The target is the lysozyme inhibitor LprI-like N-terminal domain-containing protein from Paracoccaceae.

Target sequence: MSEEDGGETTLGMSMCNNAEAEYWDKLLNEEYRETMVWAKASDQDDQEYFPGFANRANALRDAQRAWIAFRDAECALDYAVWGAGSMRHIAGTGCIMTLTAERTIQLRQKRGFFE

Starting nanobody, numbered sequentially like the target: QVQLVESGGGLVQAGDSLRLSCAASGRTSSIAVMAWFRQAPGKEREFVAAITWEDGSTYYADSVRGRFTISKDNAKNTVNLRMNSLKSEDTAIYYCAAVDFYDEDTLGEADLYHYWGQGTQVTVSS

The predicted pose of the binder on its target:
């Protein structure tokens, strides 16, 4: 007899969060590459007359590196808030899913403003 | 978080083959590329090989092309480096690395990679 209704429901919810995060992981990777193409092209356009402002690709790469570090730390905090409670798995995986989706949209908006 | 653990290093003779493995654990679904770097004493880490997770595309440093093969096992979240025709110049600590994003221009740059293993020693004697 299953005595841990919250446990099984919690596992199911965290598996759904992981599946959604995996979907957004793929979309984020695709969007990063598209945004990098735009950044490199825009940097090249500025190279002749405004070379000191041709730094979009480097800034994007630095920002994404920092964002990954932030995501990992923030979601570890969300996981830790619940201690040993079963909700820690929902909080952690939900955090990853949400931040990954938001980052995808943020990158798309950066490029979209200029298109 | 992602943890990477290398294995398979050791002492071998020039001309021998060796197989390194890197096992990823933790939140591995976010990994977009895994790579091998190496560092000989007194030198900078240098790129060896990379494999993209989605489509399995492989990339190699010129110094190992034709001798080393990188491959992956999606089911086990592992990456292997088969090293054939080893030379004394291949002596180094070999590090596994991974990251959640990439563009093709930077696959060989150590600064791209966020997650790193502890390294495994490969020593090639003549």
């Amino acid at each position: 007899m299953s005595e841990e209704d919250g446990g099984e429901t919690t596992l199911g919810m965290s598996m759904c969060n992981n599946a959604e995060a995996e979907y957004w992981d793929k979309l984020l990777n695709e969007e990063y590459r598209e945004t990098m193409v735009w950044a490199k092209a825009s940097d090249q356009d500025d190279q002749e007359y405004f070379p000191g402002f041709a730094n979009r690709a480097n800034a994007l790469r630095d920002a994404q590196r920092a964002w990954i570090a932030f995501r990992d730390a923030e979601c570890a905090l969300d996981y830790a808030v619940w201690g040993a409670g079963s909700m820690r798995h929902i909080a952690g995986t939900g955090c990853i899913m949400t931040l990954t989706a938001e980052r995808t949209i943020q990158l798309r908006q950066k490029r979209g403003f200029f298109e | 978080q992602v943890q990477l653990v290398e294995s398979g290093g050791g002492l071998v003779q020039a001309g021998d083959s060796l197989r390194l493995s890197c096992a990823a654990s933790g939140r591995t679904s976010s990994i977009a590329v895994m790579a091998w770097f190496r560092q000989a004493p007194g030198k900078e880490r240098e790129f060896v090989a990379a494999i993209t997770w989605e489509d399995g595309s492989t990339y190699y440093a010129d110094s190992v092309r034709g001798r080393f093969t990188i491959s992956k096992d999606n089911a086990k979240n592992t990456v292997n480096l088969r090293m054939n025709s080893l030379k004394s110049e291949d002596t180094a600590i070999y590090y596994c690395a991974a990251v959640d994003f990439y563009d093709e221009d930077t696959l060989g740059e150590a600064d791209l990679y966020h997650y790193w293993g502890q390294g495994t020693q490969v020593t090639v004697s003549s």

All structures and binding effects described here are computed rather than measured, and they may be mistaken.

The first round makes R27M in CDR1, the binder's first recognition loop, where arginine forms a salt bridge with target D25 and rests against target I96. The mutant is predicted to bind less well than the reference, the best design so far, which is still the starting nanobody. The model cannot place it reliably on the target. Methionine keeps a long, flexible chain but has no charge to offer D25, which may explain the loss.

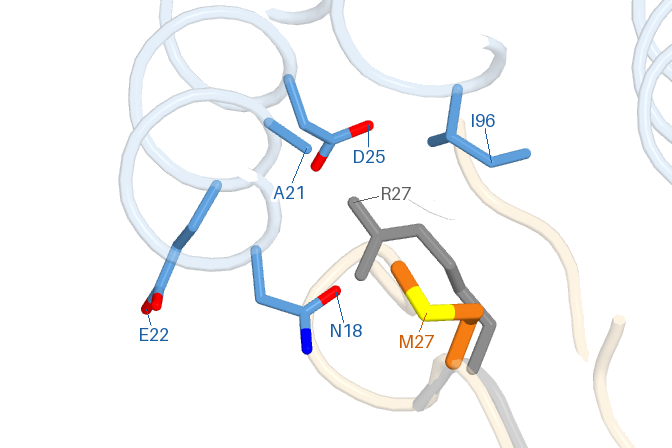
R27M near target E22, D25 and I96, with the old side chain in gray, the new one in orange and target residues in blue. Each close-up shows one of several predicted models, with close polar atoms joined by dashes; a bond that most other predictions lack is treated as absent in the text.

Round 2 introduces Y115N in the binder's CDR3, replacing a tyrosine that hydrogen-bonds to target R71 and D72. A weaker binder is expected, and no dependable complex emerges. Asparagine can also form hydrogen bonds, but it is probably too short to reach the same partners.

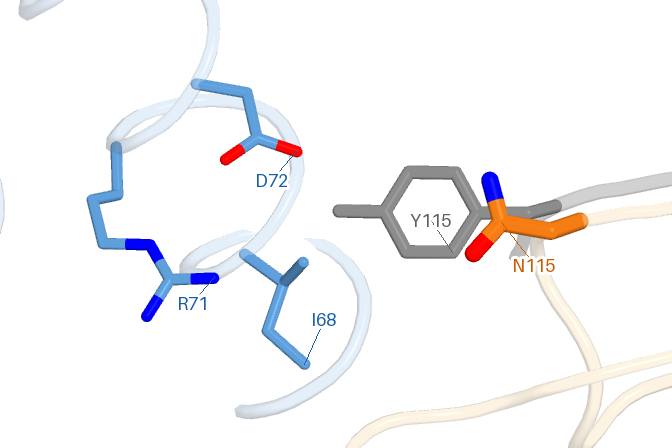
Y115N beside target I68, R71 and D72.

Round 3 combines D100Y+F101T in CDR3. The aspartate forms a salt bridge with target R71, contacts I68 and makes a backbone hydrogen bond with N29, while the phenylalanine lies against target Y32, Q64, R65 and I68. By the model, the pair is less likely to bind, and its position is uncertain. A charge and a broad nonpolar surface disappear together, so neither mutation can be blamed alone.

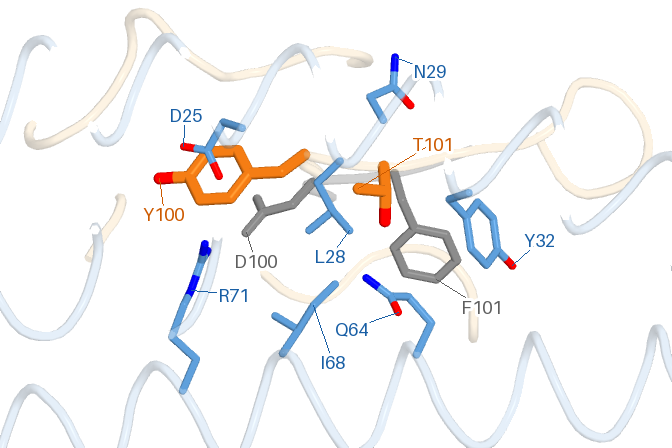
D100Y+F101T with target N29, Y32, Q64, I68 and R71.

Round 4 changes only the phenylalanine, through F101I, at its seat among target Y32, Q64, R65 and I68. This is predicted to diminish binding, and leaves no trustworthy arrangement to inspect. Isoleucine is hydrophobic too, so shape seems to matter: a short, branched chain may not cover the surface that the flat ring does.

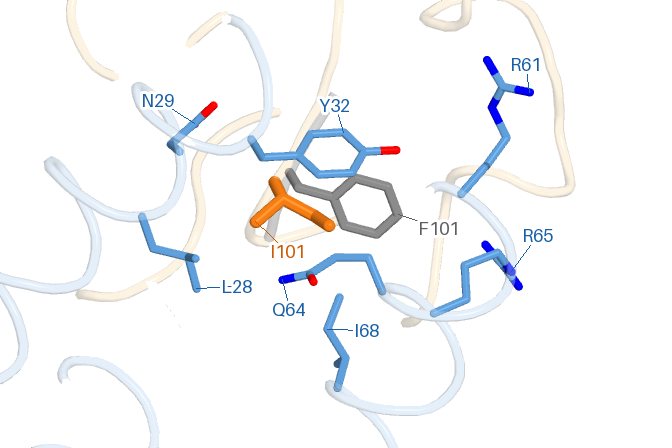
F101I among target Y32, Q64, R65 and I68.

In round 5, R27K exchanges the arginine that meets target D25 and I96 for another basic residue. The model rates binding as less likely and does not settle on a placement. Positive charge alone therefore appears insufficient. Arginine's reach and its flat guanidinium group, which can donate paired hydrogen bonds to a carboxylate, may be what suits this spot.

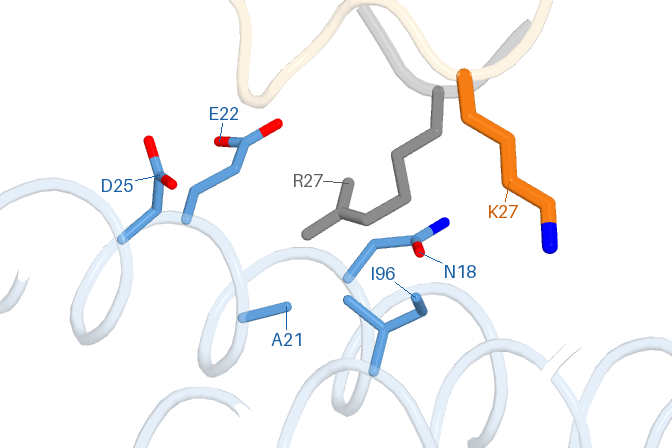
R27K near target E22, D25 and I96.

Round 6 applies D105Y to a CDR3 aspartate that forms a salt bridge with target K40. The result is expected to be a weaker binder, again without a reliable bound structure. Tyrosine adds bulk and removes a negative charge opposite a lysine, and the lost attraction is a plausible cause.

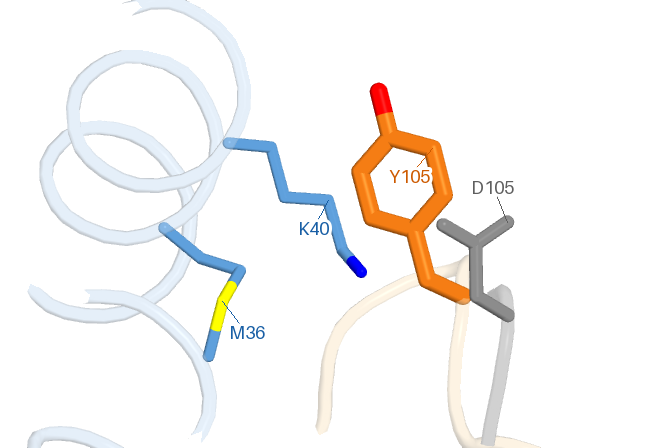
D105Y beside target M36 and K40.

With R27N, round 7 puts a short, neutral amide in place of the arginine touching target D25 and I96. Predicted binding falls, and the docking is unresolved. Methionine, lysine and asparagine all fare worse here, suggesting that the site rewards arginine's particular combination of length, charge and hydrogen-bonding geometry. The binder keeps R27.

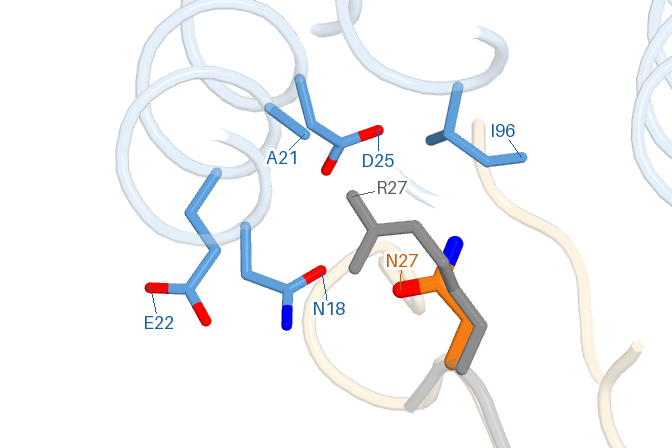
R27N near target A21, E22, D25 and I96.

Round 8 makes F101E, replacing the ring that contacts target Y32, Q64, R65 and I68. This variant is much less likely to bind, by the model, which offers no credible complex. Although target R65 is positive, the phenylalanine presumably uses the nonpolar parts of its neighbors. A carboxylate would lose that packing and be costly to draw out of water.

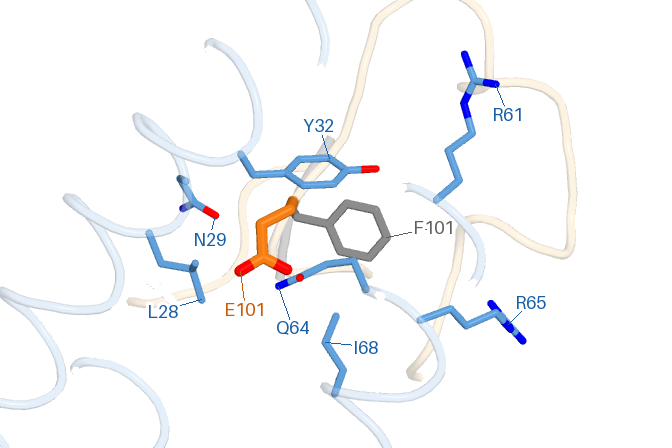
F101E among target Y32, R61, Q64, R65 and I68.

Round 9 brings S30R+A32L to CDR1. The serine makes a backbone hydrogen bond with target D25, and the alanine only grazes target N29. Together the mutations are predicted to diminish binding sharply. With no secure placement, the cause is open: two small residues grow at once, and either could crowd the interface or reshape the loop.

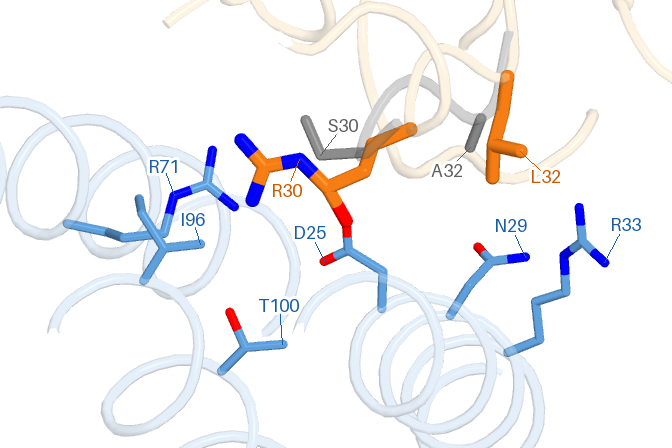
S30R+A32L near target D25, N29, R33 and R71.

F101M, in round 10, offers a flexible nonpolar chain where the ring meets target Y32, Q64, R65 and I68. The model expects a weaker binder and is unsure how it would sit. The decline is smaller than with glutamate, consistent with a site that prefers nonpolar residues and, in this design, is best filled by phenylalanine.

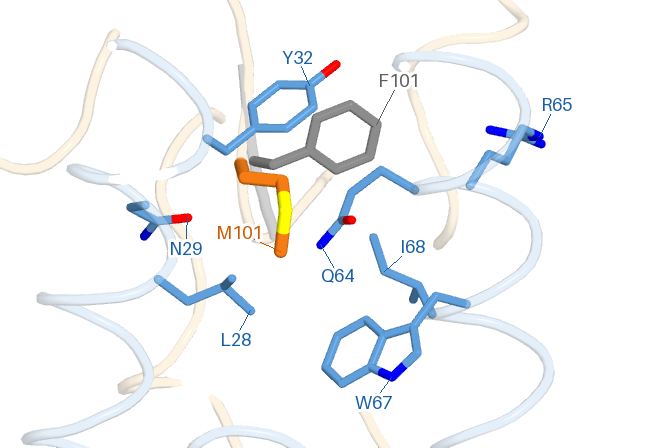
F101M among target Y32, Q64, R65 and I68.

Round 11 makes Y102W in CDR3, where the tyrosine has only marginal contact with target Y32 and R33. The mutation is predicted to boost binding and becomes part of the reference. Tryptophan lies against target R33, while binder D100 loses its backbone hydrogen bond with target N29. The larger ring system probably gains enough contact to outweigh that loss, since indole is a good partner for both the aliphatic stem and the cationic tip of arginine.

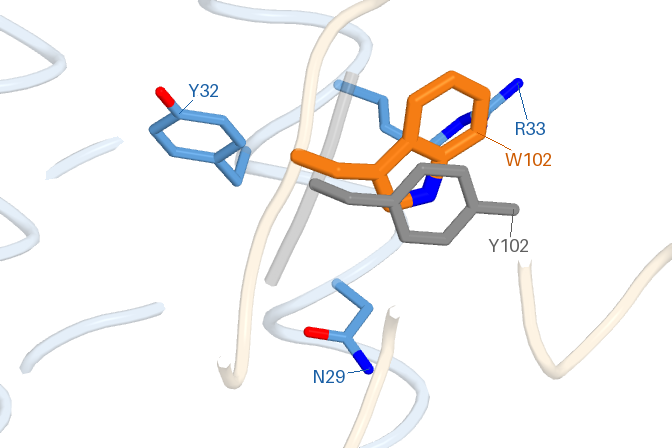
Y102W beside target N29, Y32 and R33.

Round 12 adds T106Q to the new reference, altering a CDR3 threonine that rests on target R61. By the model, the variant is less likely to bind, so threonine stays. Glutamine still contacts R61, and binder D100 even regains its backbone hydrogen bond with target N29. These contacts do not account for the decline.

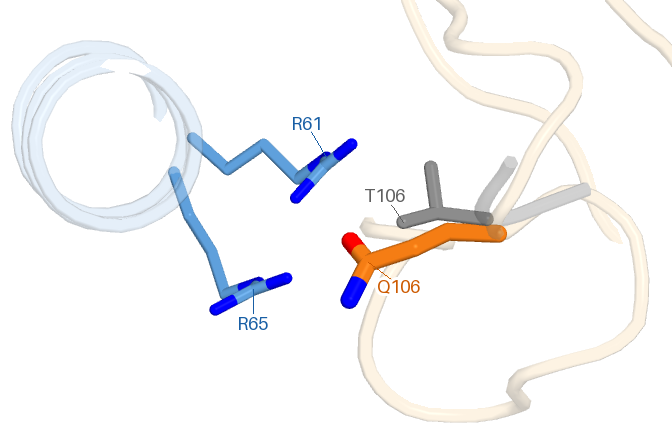
T106Q beside target R61 and R65.

Round 13 pairs S30T+D103Y. In the reference, the serine just brushes target D25, N29 and R71, whereas the CDR3 aspartate lies against target M36 and forms salt bridges with K40 and R61. A much weaker binder is expected, with no convincing docked structure. Removing an acid from between two basic residues is the obvious suspect, but the accompanying threonine prevents a firm attribution.

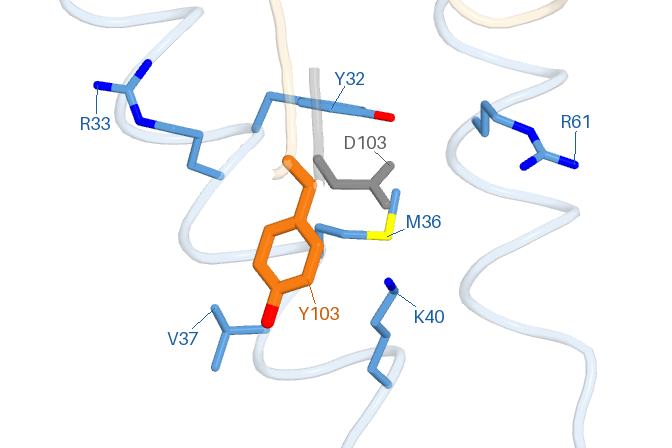
D103Y among target R33, M36, K40 and R61.

In round 14, F101K replaces the phenylalanine still seated against target Y32, Q64, R65 and I68. Predicted binding drops steeply, and the model finds no placement it can trust. Lysine would bring a positive charge close to target R65. Since glutamate also does very badly, however, the shared problem is more likely a charge of either sign at a site that favors nonpolar packing.

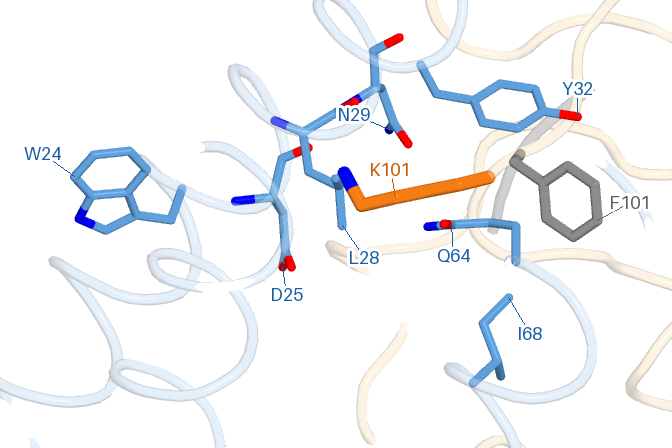
F101K, laid onto the earlier design's pose, with target N29, Y32, Q64 and I68.

Round 15 lengthens a CDR3 acid by one methylene with D100E, where aspartate contacts target I68 and pairs with R71. This design is expected to be a much stronger binder and takes over as the reference. Glutamate keeps both interactions, and the other changes occur elsewhere. Binder E104 gains a salt bridge with target R33, binder H114 leaves target A69, and binder Y115 loses its hydrogen bonds with target R71 and D72. The extra reach may let the loop settle more favorably while still holding R71. It also appears that the Y115 bonds are dispensable in this arrangement.

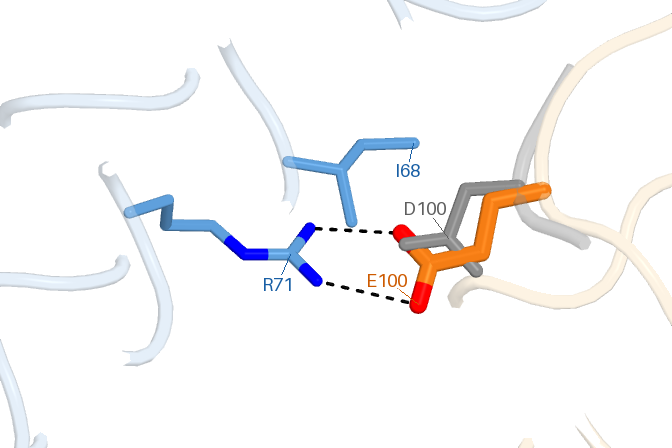
D100E beside target I68 and R71.

Round 16 makes S30L, at a serine now in light contact with target D25 and N29. The model finds this variant far less likely to bind, and it is set aside. Leucine presses against target E22 and D25, and its surroundings rearrange. Binder R27 trades its salt bridge with target D25 for one with D72, binder S29 moves its hydrogen bond from target D25 to E22, and binder E100 comes close to the like-charged D25. Binder D103 also stops packing against target K40. A bulky, uncharged group beside two acids seems to displace their polar partners, at a cost the added contact cannot repay.

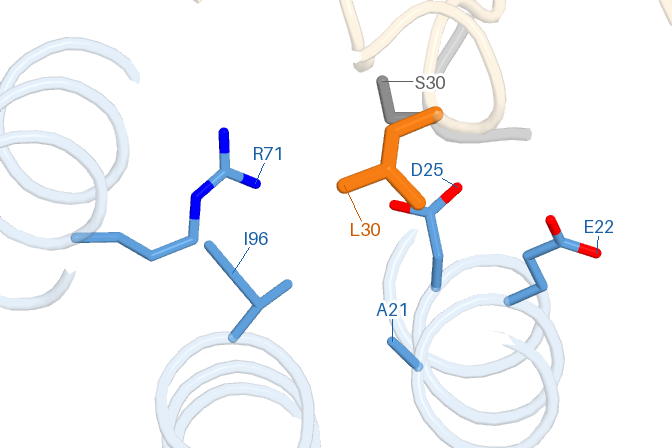
S30L near target A21, E22, D25 and R71.

Round 17 combines S30K+F101M, changing the serine that skirts target D25 and N29 and the ring that meets target Y32, Q64, R65 and I68. Predicted binding is essentially unchanged, and the reference is retained. Methionine keeps the ring's partners and also reaches target R61, while lysine sits near the like-charged target R71. Because F101M alone was unfavorable in round 10, either lysine compensates for it or the intervening mutations make methionine easier to accommodate.

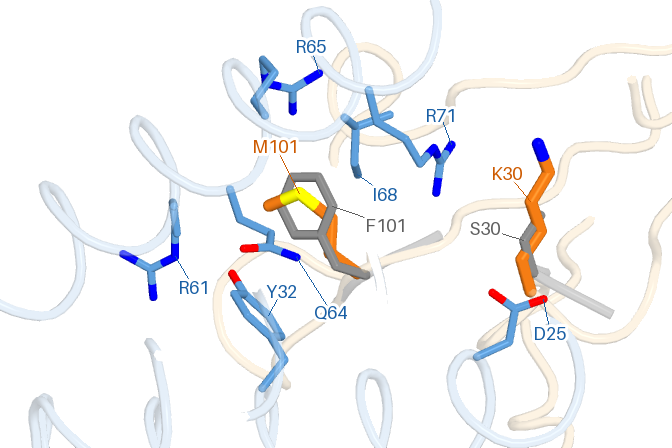
S30K+F101M with target D25, Y32, R61, Q64, R65, I68 and R71.

Round 18 introduces S30K+I31L in CDR1, where the serine lightly touches target D25 and N29 and the isoleucine scarcely meets N29. The pair is predicted to boost binding and is adopted. Binder K30 rests on target D25 and makes backbone hydrogen bonds with D25 and N29, although it is close to the positive R71. Binder L31 adds a backbone hydrogen bond with target N29, and binder S29 now packs against target D25. The gain plausibly comes from the loop lying more snugly along the target helix, but neither mutation is tested alone, so they share the credit.

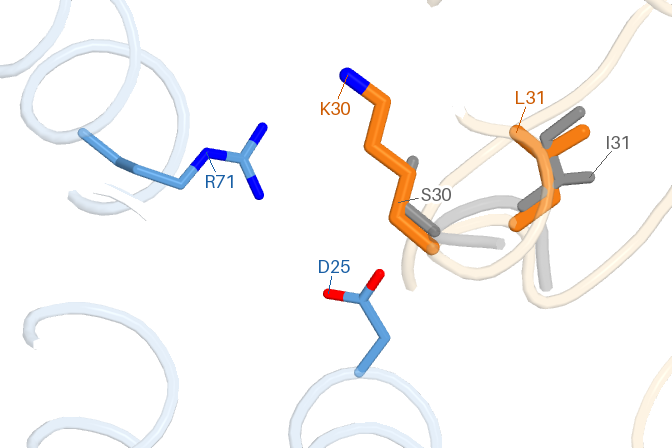
S30K+I31L near target D25 and R71.

The best design overall carries S30K+I31L+D100E+Y102W. It is expected to be a much stronger binder than the starting nanobody, and its interface is modelled with confidence.

Final sequence: QVQLVESGGGLVQAGDSLRLSCAASGRTSKLAVMAWFRQAPGKEREFVAAITWEDGSTYYADSVRGRFTISKDNAKNTVNLRMNSLKSEDTAIYYCAAVEFWDEDTLGEADLYHYWGQGTQVTVSS

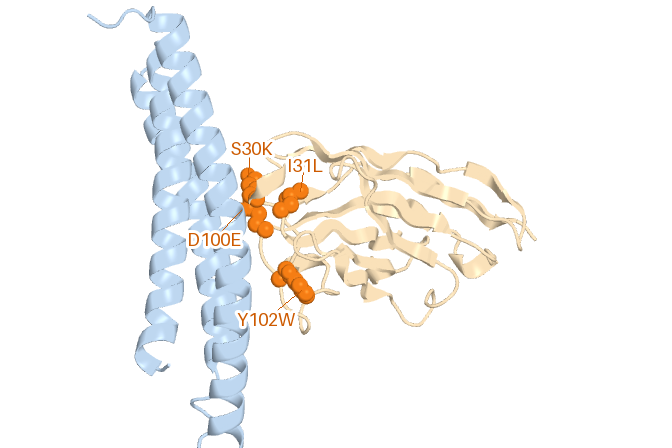
The whole final complex, with the target in pale blue, the binder in pale orange and side chains that differ from the start as orange spheres.

On this helical surface, the predictions favor a binder with a nonpolar center flanked by well-matched charges. The center is binder F101, against target Y32, Q64, R65 and I68. Phenylalanine is the safest choice there, methionine is tolerated only in one later combination, and charged residues are strongly disfavored. Beside it, position 102 prefers tryptophan to tyrosine for covering target R33, and position 100 prefers glutamate to aspartate for pairing with target R71. Binder D103, E104 and D105 supply acids for target R33, K40 and R61, though only D105 is probed in isolation. Threonine is preferred to glutamine at 106, and tyrosine to asparagine at 115 in the starting design.

In CDR1, the predictions favor arginine at 27 opposite target D25, along with the K30 and L31 pair, whose backbone hydrogen bonds engage target D25 and N29. They argue against leucine at 30, against giving up the acids that face target K40, and against assuming that a similar side chain will serve equally well: lysine for arginine at 27 lowers predicted binding, whereas one extra methylene at 100 raises it greatly.